Target, UPF0102 protein C4562_06755 from an Actinomycetota bacterium: MINKELGKQGEAMACLLLKRQGFSILCRNYANRIGEIDVIAKKGNTLVFCEVKTRNNTNYGQPFEAVSSHKQKTINRLALMFLQRHPELLDYEIRFDVVSILFNGKKHNIFHIENAF

Starting nanobody, numbered sequentially along its chain: QVQLVESGGGLVQAGGSLRLSCAVSGRTEDVYAVGWFRQAPGKEREFVAGIGVIKGTTYVADSAKGRFTISRDNAKNSVYLQMDSLKPEDTALYYCAARVRLSGRKIDDPEDYDYWGQGTQVTVSS

The predicted pose of the binder on its target:
């Protein structure tokens, strides 16, 4: 499975996971020249900005690596830009999550880390 | 990086007024909120007032409510604390601080502010 296809599959699985938890998906692939947020979702009074990570490597695969401090700053900046365009969401509790998906042939494992950063 | 410089402190008699200014520079587009904190000798730093940058929502500590007003001027990248009806208990070193992080969201918790100014002294004589 090529890396681009794996990433698309992983994003779809993360959205399904979030929907099953009761979230409404607001935006996928929110992007501009500085970067991208994979999934933006809300439930009740919680607004989640979610990074989705995928790997296809069981013998050399590591569990989750932390989102780099540079990537965290980029996501924070993008989230602020999103909030500037959606001021009705400013009273929501902001949460940054990571959904990591490890593919192993036909199988997969999903790890959802709430408040990852 | 964000830099903050306070000004406007000084000596004033009880009942008087002062206006503190906080000039914000650097990556000001990253700033989510600006807060004023104060610290008297032997006391912990305490929240005075804060303002959210996007909607301009203001928060004022109970000890200052009705007497202090926070405002901002986006064109000058400045935040102001108007202090009226000053009391000797308001004597402290006043700090301006900027918050970049969106998670945590406690406007009144100094641990949630990422950049701090040097402070400006306010002394209220009886």
């Amino acid at each position: 499975m090529i890396n681009k296809e794996l990433g698309k599959q992983g994003e779809a699985m993360a959205c399904l996971l979030l929907k099953r938890q009761g979230f409404s998906i607001l935006c996928r692939n929110y992007a501009n020249r500085i970067g991208e947020i994979d999934v933006i979702a809300k439930k009740g009074n919680t607004l989640v900005f979610c990074e989705v990570k995928t790997r296809n490597n069981t013998n050399y695969g590591q569990p989750f690596e932390a989102v780099s401090s540079h990537k965290q700053k980029t996501i924070n900046r993008l989230a602020l830009m999103f909030l500037q365009r959606h001021p009705e969401l400013l009273d929501y509790e902001i949460r940054f999550d990571v959904v990591s998906i490890l593919f192993n042939g036909k199988k997969h494992n999903i790890f959802h880390i709430e408040n990852a950063f | 990086q964000v830099q903050l410089v306070e000004s406007g402190g000084g000596l004033v008699q009880a009942g008087g007024s002062l206006r503190l200014s906080c000039a914000v520079s650097g990556r000001t587009e990253d700033v989510y909120a600006v807060g004023w904190f104060r610290q008297a000798p032997g006391k912990e730093r305490e929240f005075v007032a804060g303002i959210g940058v996007i909607k301009g929502t203001t928060y004022v500590a109970d000890s200052a409510k009705g007497r202090f007003t926070i405002s901002r001027d986006n064109a000058k990248n400045s935040v102001y604390l108007q202090m009226d009806s000053l009391k000797p208990e308001d004597t402290a070193l006043y700090y301006c601080a900027a918050r970049v992080r969106l998670s945590g969201r406690k406007i009144d918790d100094p641990e949630d502010y990422d950049y701090w100014g040097q402070g400006t002294q306010v002394t209220v004589s009886s």

The structures and effects described here are a model's predictions, plausible but untested by experiment.

## Variant 1: the middle of CDR3

Binder Leu102 rests against target Ala79, Leu80, Leu83, Ile94 and Phe96, with a backbone hydrogen bond to Asn76. Binder Ser103 touches target Phe96, while binder Arg105 lies against target Glu93 and Ile94 and hydrogen-bonds to the backbone of Leu90 and Tyr92. What do p.Leu102Val, p.Ser103Ala and p.Arg105Lys do together?

The variant comes out far ahead in the prediction and becomes the best design so far. Val102 keeps the hydrogen bond and target Leu80, Leu83 and Phe96. Ala103 stays on Phe96, and Lys105 has no stable partner. Binder Tyr32 now reaches target Leu80 and Leu90. Compact nonpolar side chains may seat the loop better on this hydrophobic patch, though no single replacement can take the credit.

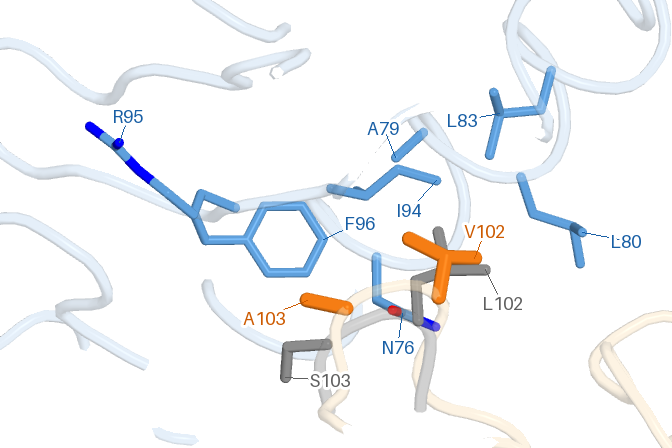
Binder p.Leu102Val and p.Ser103Ala near target Leu80, Leu83 and Phe96, with old side chains gray, new ones orange and target residues blue. Throughout, dashed lines are the polar contacts of just the one model drawn; only those that persist from model to model count as bonds in the text.

## Variant 2: CDR2 and position 104

Binder Ile54 sits against target Leu80, Leu83, Gln84 and Leu90, and binder Lys55 against target Pro87 and Leu90. Binder Gly104 grazes target Ile94. How does a design with p.Ile54Phe, p.Lys55Glu and p.Gly104Phe fare?

It is a much poorer predicted binder and is set aside. The model cannot place it reliably, so its contacts are unknown. Two new rings may crowd the interface, and Glu55 brings negative charge toward the target's acidic Glu88 and Asp91.

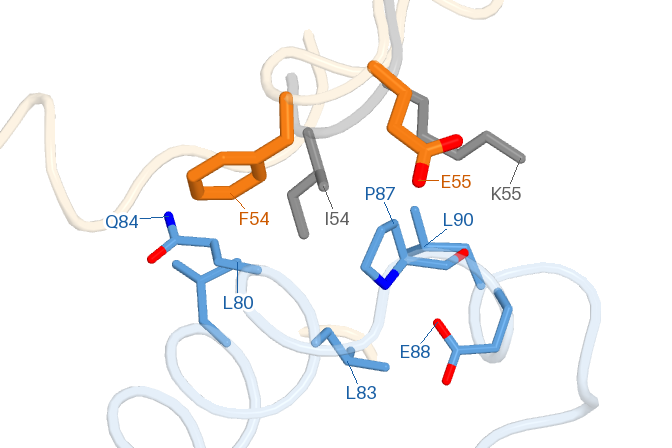
Binder p.Ile54Phe and p.Lys55Glu, overlaid on the earlier pose beside target Leu83, Gln84, Pro87 and Leu90.

## Variant 3: positions 100 and 101

In CDR3, the backbone of binder Val100 hydrogen-bonds to target Asn76, which binder Arg101 only brushes. What follows from p.Val100Ile and p.Arg101Ser?

The pair is predicted to be beneficial, and both replacements join the best design so far. Ile100 keeps the hydrogen bond, and Ser101 lightly touches target Asn76 and Phe96. So little changes that the contacts do not explain the gain. Isoleucine may support the loop better, or shedding a long, charged side chain may help.

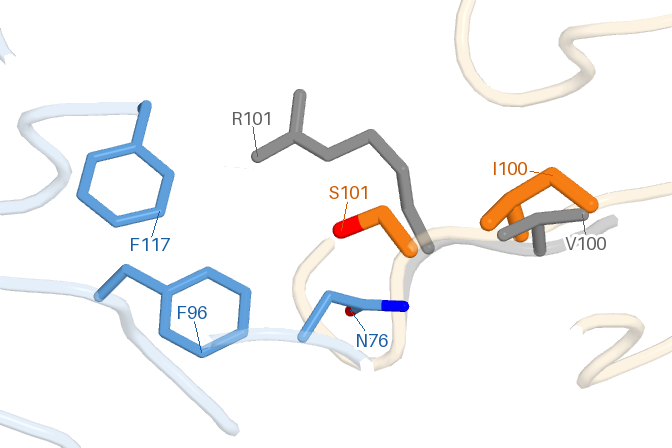
Binder p.Val100Ile and p.Arg101Ser with target Asn76, Phe96 and Phe117.

## Variant 4: all three loops

Binder Asp30, in CDR1, lies against target Arg77 and forms a salt bridge with it. Binder Lys55 touches target Pro87 and Leu90, and binder Ala103 touches target Phe96. What is the effect of p.Asp30Asn, p.Lys55Ser and p.Ala103Pro?

This variant scores far below the best design so far and is dropped. No dependable binding arrangement emerges. Asparagine lacks the charge for the salt bridge, serine has less reach than lysine, and proline restricts the backbone. Any of these could be responsible.

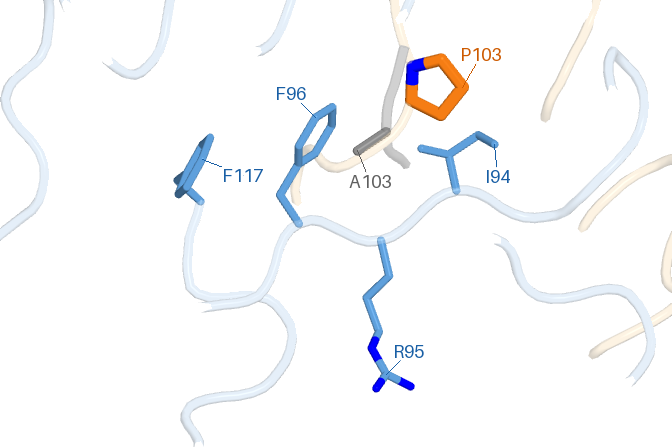
Binder p.Ala103Pro beside target Ile94, Arg95 and Phe96.

## Variant 5: two charged positions

What happens with p.Asp30Thr and p.Lys55Asp, which alter the binder's salt bridge to target Arg77 and its contact with target Pro87 and Leu90?

They are predicted to be strongly deleterious, and neither is kept. The model is again unsure where the binder sits. With CDR3 untouched, the loss suggests that at least one of these outer positions matters: Thr30 cannot pair charges with target Arg77, and Asp55 may be repelled by the nearby acidic residues.

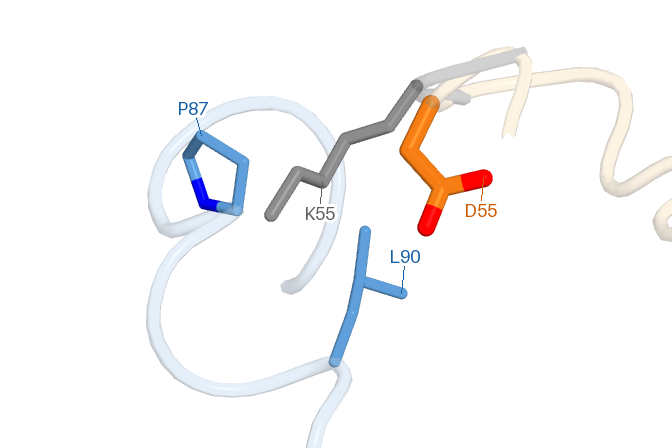
Binder p.Lys55Asp, superimposed on the earlier pose near target Pro87 and Leu90.

## Variant 6: valine and serine in CDR3

Binder Ile100 makes a backbone hydrogen bond to target Asn76, and binder Ala103 rests on target Phe96. How does restoring their starting residues, through p.Ile100Val and p.Ala103Ser, change the prediction?

The variant comes out behind, so Ile100 and Ala103 stay. Both contacts survive, leaving no obvious explanation. At least one of the two earlier replacements seems useful, perhaps because alanine suits an aromatic neighbor better than polar serine does.

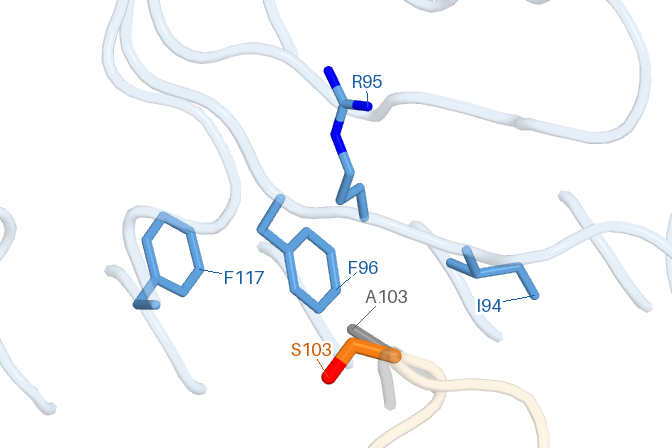
Binder p.Ala103Ser next to target Ile94 and Phe96.

## Variant 7: threonine and glycine in CDR3

What if the same binder positions, facing target Asn76 and Phe96, receive p.Ile100Thr and p.Ala103Gly?

The result is a far poorer predicted binder and is not carried forward. Thr100 retains the hydrogen bond, but Gly103 only skims target Asn76, Ile94 and Phe96. Losing alanine's methyl group probably weakens packing and loosens the loop, although the more polar residue at 100 may share the blame.

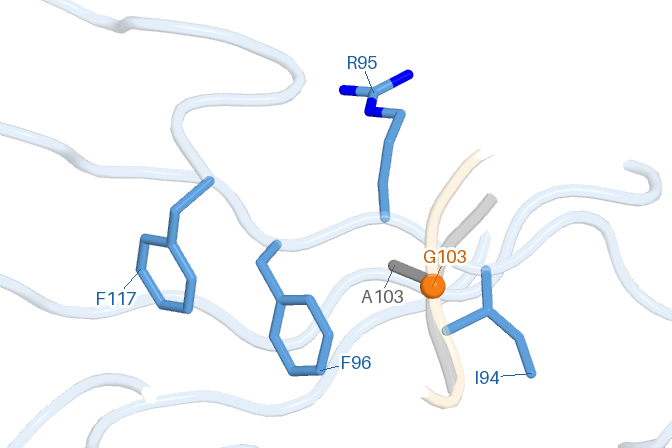
Binder p.Ala103Gly with target Ile94, Phe96 and Phe117.

## Variant 8: positions 32 and 103

Binder Tyr32, in CDR1, covers target Leu80, Leu83 and Leu90, and binder Ala103 meets target Phe96. Where do p.Tyr32Val and p.Ala103Ser leave the design?

They leave it far behind in the prediction, and both are discarded. Val32 reaches only Leu80, while Ser103 still touches Phe96. Binder Ile54 loses target Leu83, and a new salt bridge from binder Lys55 to target Asp91 does not make up the difference. Variant 6 also carries Ser103 and loses less, which hints that valine is too small to stand in for the tyrosine ring.

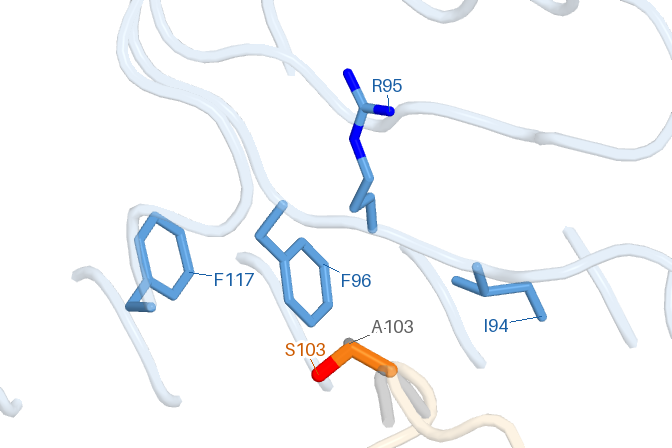
Binder p.Ala103Ser alongside target Ile94, Arg95 and Phe96.

## Variant 9: positions 30, 102 and 103

Binder Asp30 pairs with target Arg77. Binder Val102 bonds to target Asn76 and nestles against Leu80, Leu83 and Phe96, the last also touched by binder Ala103. What comes of p.Asp30Leu, p.Val102Ile and p.Ala103Glu?

The combination is predicted to be highly deleterious and is not adopted. Its placement is too uncertain to read contacts from. Leucine cannot form the salt bridge, and glutamate puts a charge beside a hydrophobic ring, so little can be concluded about Ile102 itself.

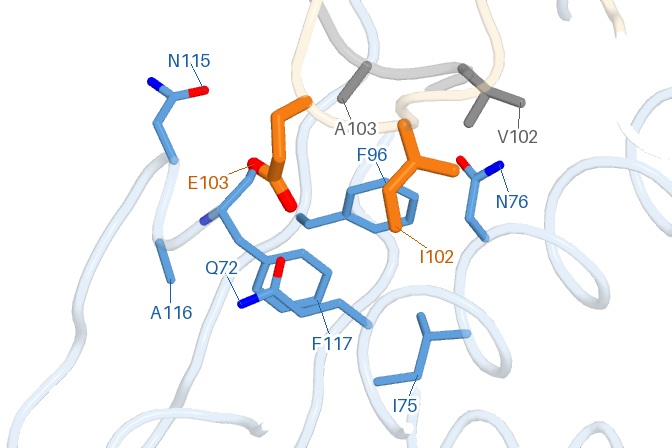
Binder p.Val102Ile and p.Ala103Glu, overlaid on the earlier pose near target Asn76, Phe96 and Phe117.

## Variant 10: basic residues and position 102

Binder Arg27, in CDR1, sits near the like-charged target Arg77. Binder Lys55 contacts target Pro87 and Leu90, and binder Val102 meets target Asn76, Leu80, Leu83 and Phe96. How do the chemically modest p.Arg27Lys, p.Lys55Arg and p.Val102Thr perform?

The variant scores well below the best design so far, which stands. The model finds no convincing way to dock it. Threonine has valine's shape but brings a hydroxyl into a nonpolar patch, making it a plausible culprit. The two swaps that preserve charge cannot be cleared, however.

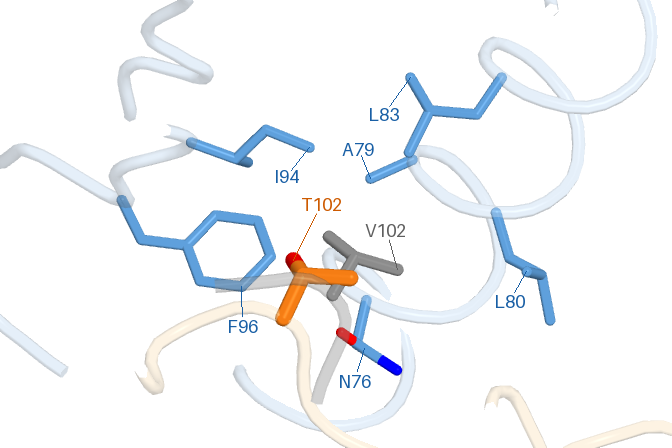
Binder p.Val102Thr, set onto the earlier pose among target Leu80, Leu83 and Phe96.

## Variant 11: positions 30, 32 and 55

Binder Asp30 bridges to target Arg77, binder Tyr32 spans target Leu80, Leu83 and Leu90, and binder Lys55 leans on target Pro87 and Leu90. What do p.Asp30Asn, p.Tyr32Phe and p.Lys55Arg yield?

They yield a much poorer predicted binder, and none is retained. Asn30 just grazes target Arg77 and Leu80, and Phe32 keeps Leu80 and Leu90 but loses Leu83. Arg55 touches target Leu90, hydrogen-bonds to the Pro87 backbone and forms a salt bridge with Asp91. The CDR1 losses may outweigh these additions, though Arg55 also appears in variant 10 and could itself be costly.

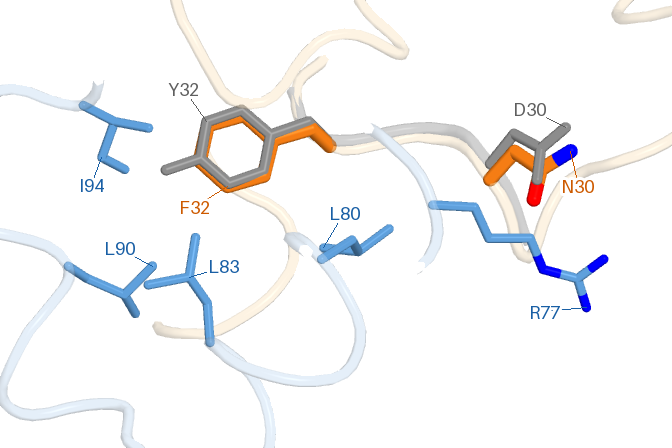
Binder p.Tyr32Phe and p.Asp30Asn facing target Arg77, Leu80, Leu83 and Leu90.

## Variant 12: positions 52 and 53

Neither binder Gly52 nor binder Val53, both in CDR2, has a lasting contact with the target. What is predicted for p.Gly52Arg and p.Val53Thr?

This variant comes out ahead and takes over as the best design so far. Arg52 lies against target Leu90 and forms a salt bridge with Asp91, while binder Lys55 lets go of Leu90. Thr53 makes no regular contact. Arginine is the likelier contributor, since its long stem can cover the leucine while its charged tip meets the aspartate, but it is not tested alone.

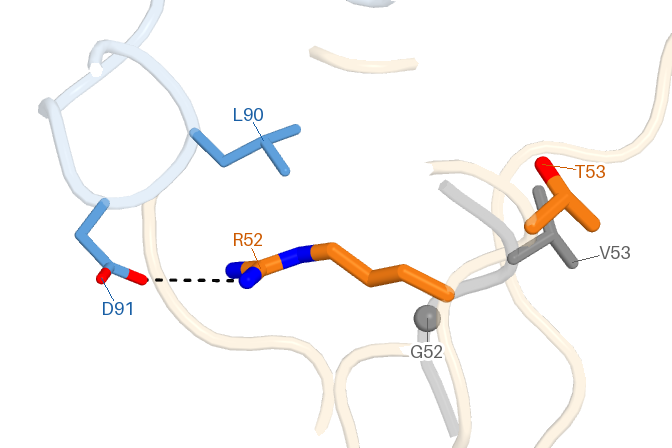
Binder p.Gly52Arg and p.Val53Thr with target Leu90 and Asp91.

## Variant 13: positions 34 and 106

Binder Val34 in CDR1 and binder Lys106 in CDR3 have no consistent target partners. How does the design respond to p.Val34Tyr and p.Lys106Thr?

The pair is predicted to be neutral and is not taken up. Neither new side chain engages the target, which probably explains why changes in size and charge have so little effect.

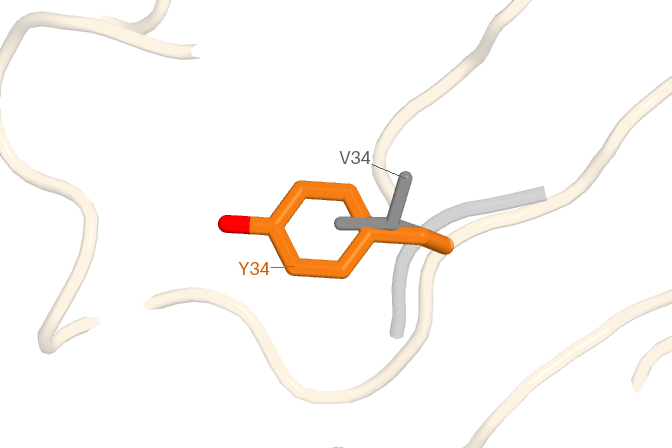
Binder p.Val34Tyr, with no target residue near enough to show.

## Variant 14: a ring in each loop

Binder Asp30 pairs with target Arg77, binder Ile54 now contacts target Leu83, Gln84 and Leu90, and binder Ile100 bonds through its backbone to target Asn76. What results from p.Asp30Trp, p.Ile54Phe and p.Ile100His?

The variant falls far behind in the prediction and is abandoned. No trustworthy complex is modelled. Tryptophan removes the charge opposite target Arg77, and three rings may be hard to accommodate. Phe54 also features in variant 2, but both times it has other suspects for company.

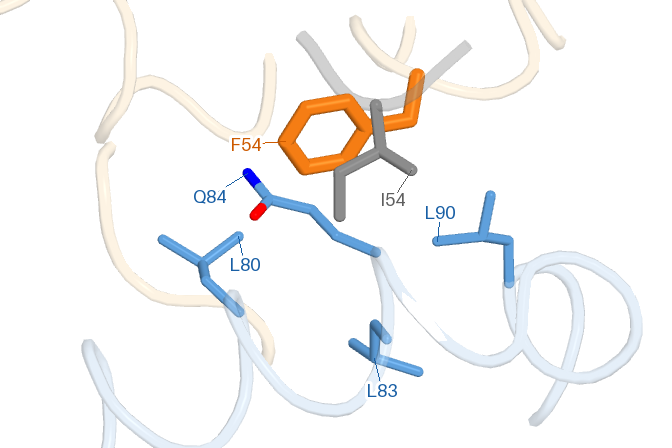
Binder p.Ile54Phe against target Leu80, Leu83, Gln84 and Leu90.

## Variant 15: positions 28 and 29

In CDR1, binder Thr28 makes no stable target contact and binder Glu29 only brushes target Leu80. What difference do p.Thr28Ile and p.Glu29Ser make?

The variant scores about level with the best design so far, which stays in place. Ile28 finds no partner and Ser29 keeps the faint touch, while binder Lys55 regains target Leu90. Both replaced positions seem too peripheral to matter much.

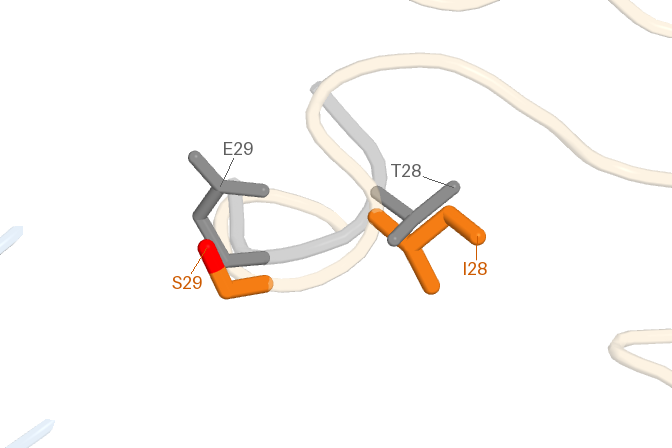
Binder p.Glu29Ser and p.Thr28Ile, with no target residue in drawing range.

## Variant 16: positions 29 and 109

Binder Glu29 grazes target Leu80, and binder Asp109, in CDR3, has no regular target contact. What about p.Glu29Ser with p.Asp109Arg?

It is neither a better nor a poorer predicted binder, and it is left aside. Ser29 still grazes Leu80, and Arg109 gains no partner. The shift toward positive charge is probably tolerated because it lies outside the main contact area.

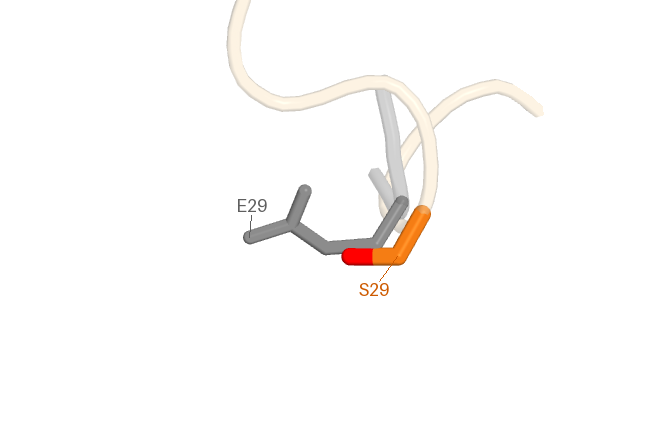
Binder p.Glu29Ser, with no target residue close enough to appear.

## Variant 17: positions 28, 29 and 108

Binder Thr28 and Asp108 lack lasting target contacts, and binder Glu29 skims target Leu80. How do p.Thr28Ile and p.Glu29Ser fare alongside p.Asp108Ser in CDR3?

This set is predicted to be deleterious and is not kept. Ile28 and Ser108 have no stable partners, Ser29 still skims Leu80, and binder Val102 adds target Ile94, so the contacts do not account for the decline. The only difference from the neutral variant 15 is p.Asp108Ser, suggesting that Asp108 helps indirectly, perhaps by holding CDR3 in shape.

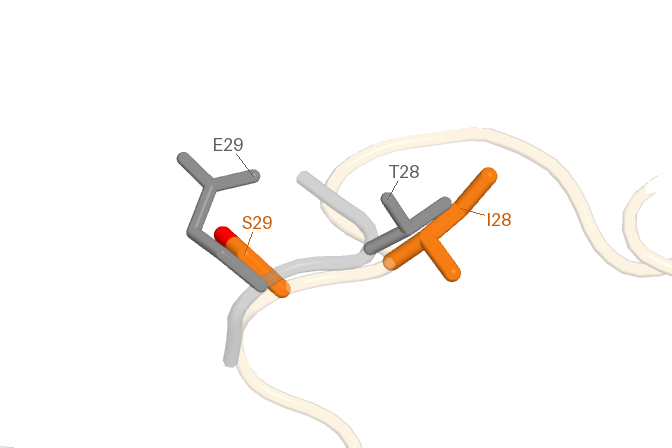
Binder p.Glu29Ser and p.Thr28Ile, too far from the target for its residues to be drawn.

## Variant 18: positions 52 and 102

Binder Arg52 engages target Leu90 and Asp91, while binder Val102 bonds to target Asn76 and fits against Leu80, Leu83 and Phe96. What is the outcome of p.Arg52Ser and p.Val102Met?

The variant scores far below the best design so far and is rejected. The model cannot settle on a position for it. Serine gives up the salt bridge, but earlier designs dock with just glycine there, so the longer, flexible Met102 may also fit poorly.

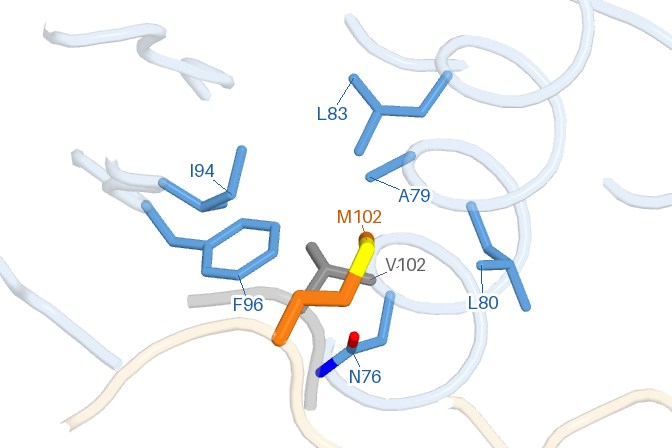
Binder p.Val102Met amid target Ala79, Leu80, Leu83, Ile94 and Phe96.

## What the predictions favor

Variant 12 is the best design overall, a far better predicted binder than the start, with a confidently modelled interface. It carries p.Gly52Arg, p.Val53Thr, p.Val100Ile, p.Arg101Ser, p.Leu102Val, p.Ser103Ala and p.Arg105Lys.

Its sequence: QVQLVESGGGLVQAGGSLRLSCAVSGRTEDVYAVGWFRQAPGKEREFVAGIRTIKGTTYVADSAKGRFTISRDNAKNSVYLQMDSLKPEDTALYYCAARISVAGKKIDDPEDYDYWGQGTQVTVSS

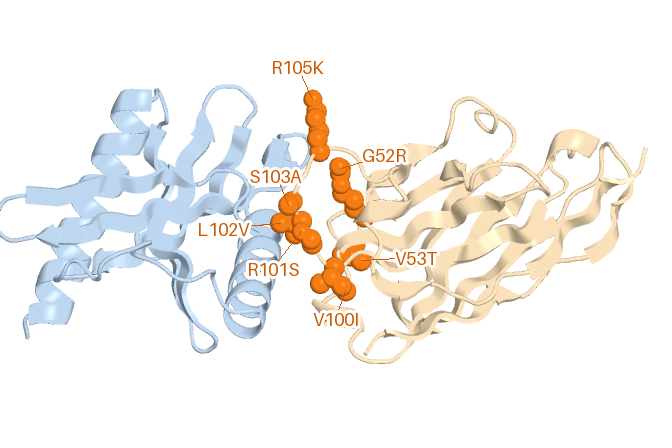
The whole final complex, with the target pale blue, the binder pale orange and side chains that differ from the start as orange spheres.

The predictions favor compact, nonpolar residues where the target's helix meets its strands: binder Val102 against target Leu80, Leu83 and Phe96, and binder Ala103 against Phe96. The binder backbone anchors this loop, with Ile100 and Val102 hydrogen-bonding to target Asn76 and Gly104 to the backbone of target Ile94. In this design, binder Lys105 also rests on target Glu93.

Along the helix, the favored residues are aromatic Tyr32 on target Leu80, aliphatic Ile54 on target Leu83, Gln84 and Leu90, and Lys55 on target Pro87. Opposite charges flank the patch, with binder Asp30 pairing with target Arg77 and binder Arg52 with target Asp91. Binder Asp108 seems worth keeping despite its lack of contacts.

Replacements mostly come in groups, so the cautions are inferences. The predictions disfavor losing the acid at binder position 30, shrinking Tyr32, placing a ring at 54 or an acid at 55, making 102 longer or polar, and exchanging Ala103 for glycine, proline or a polar residue.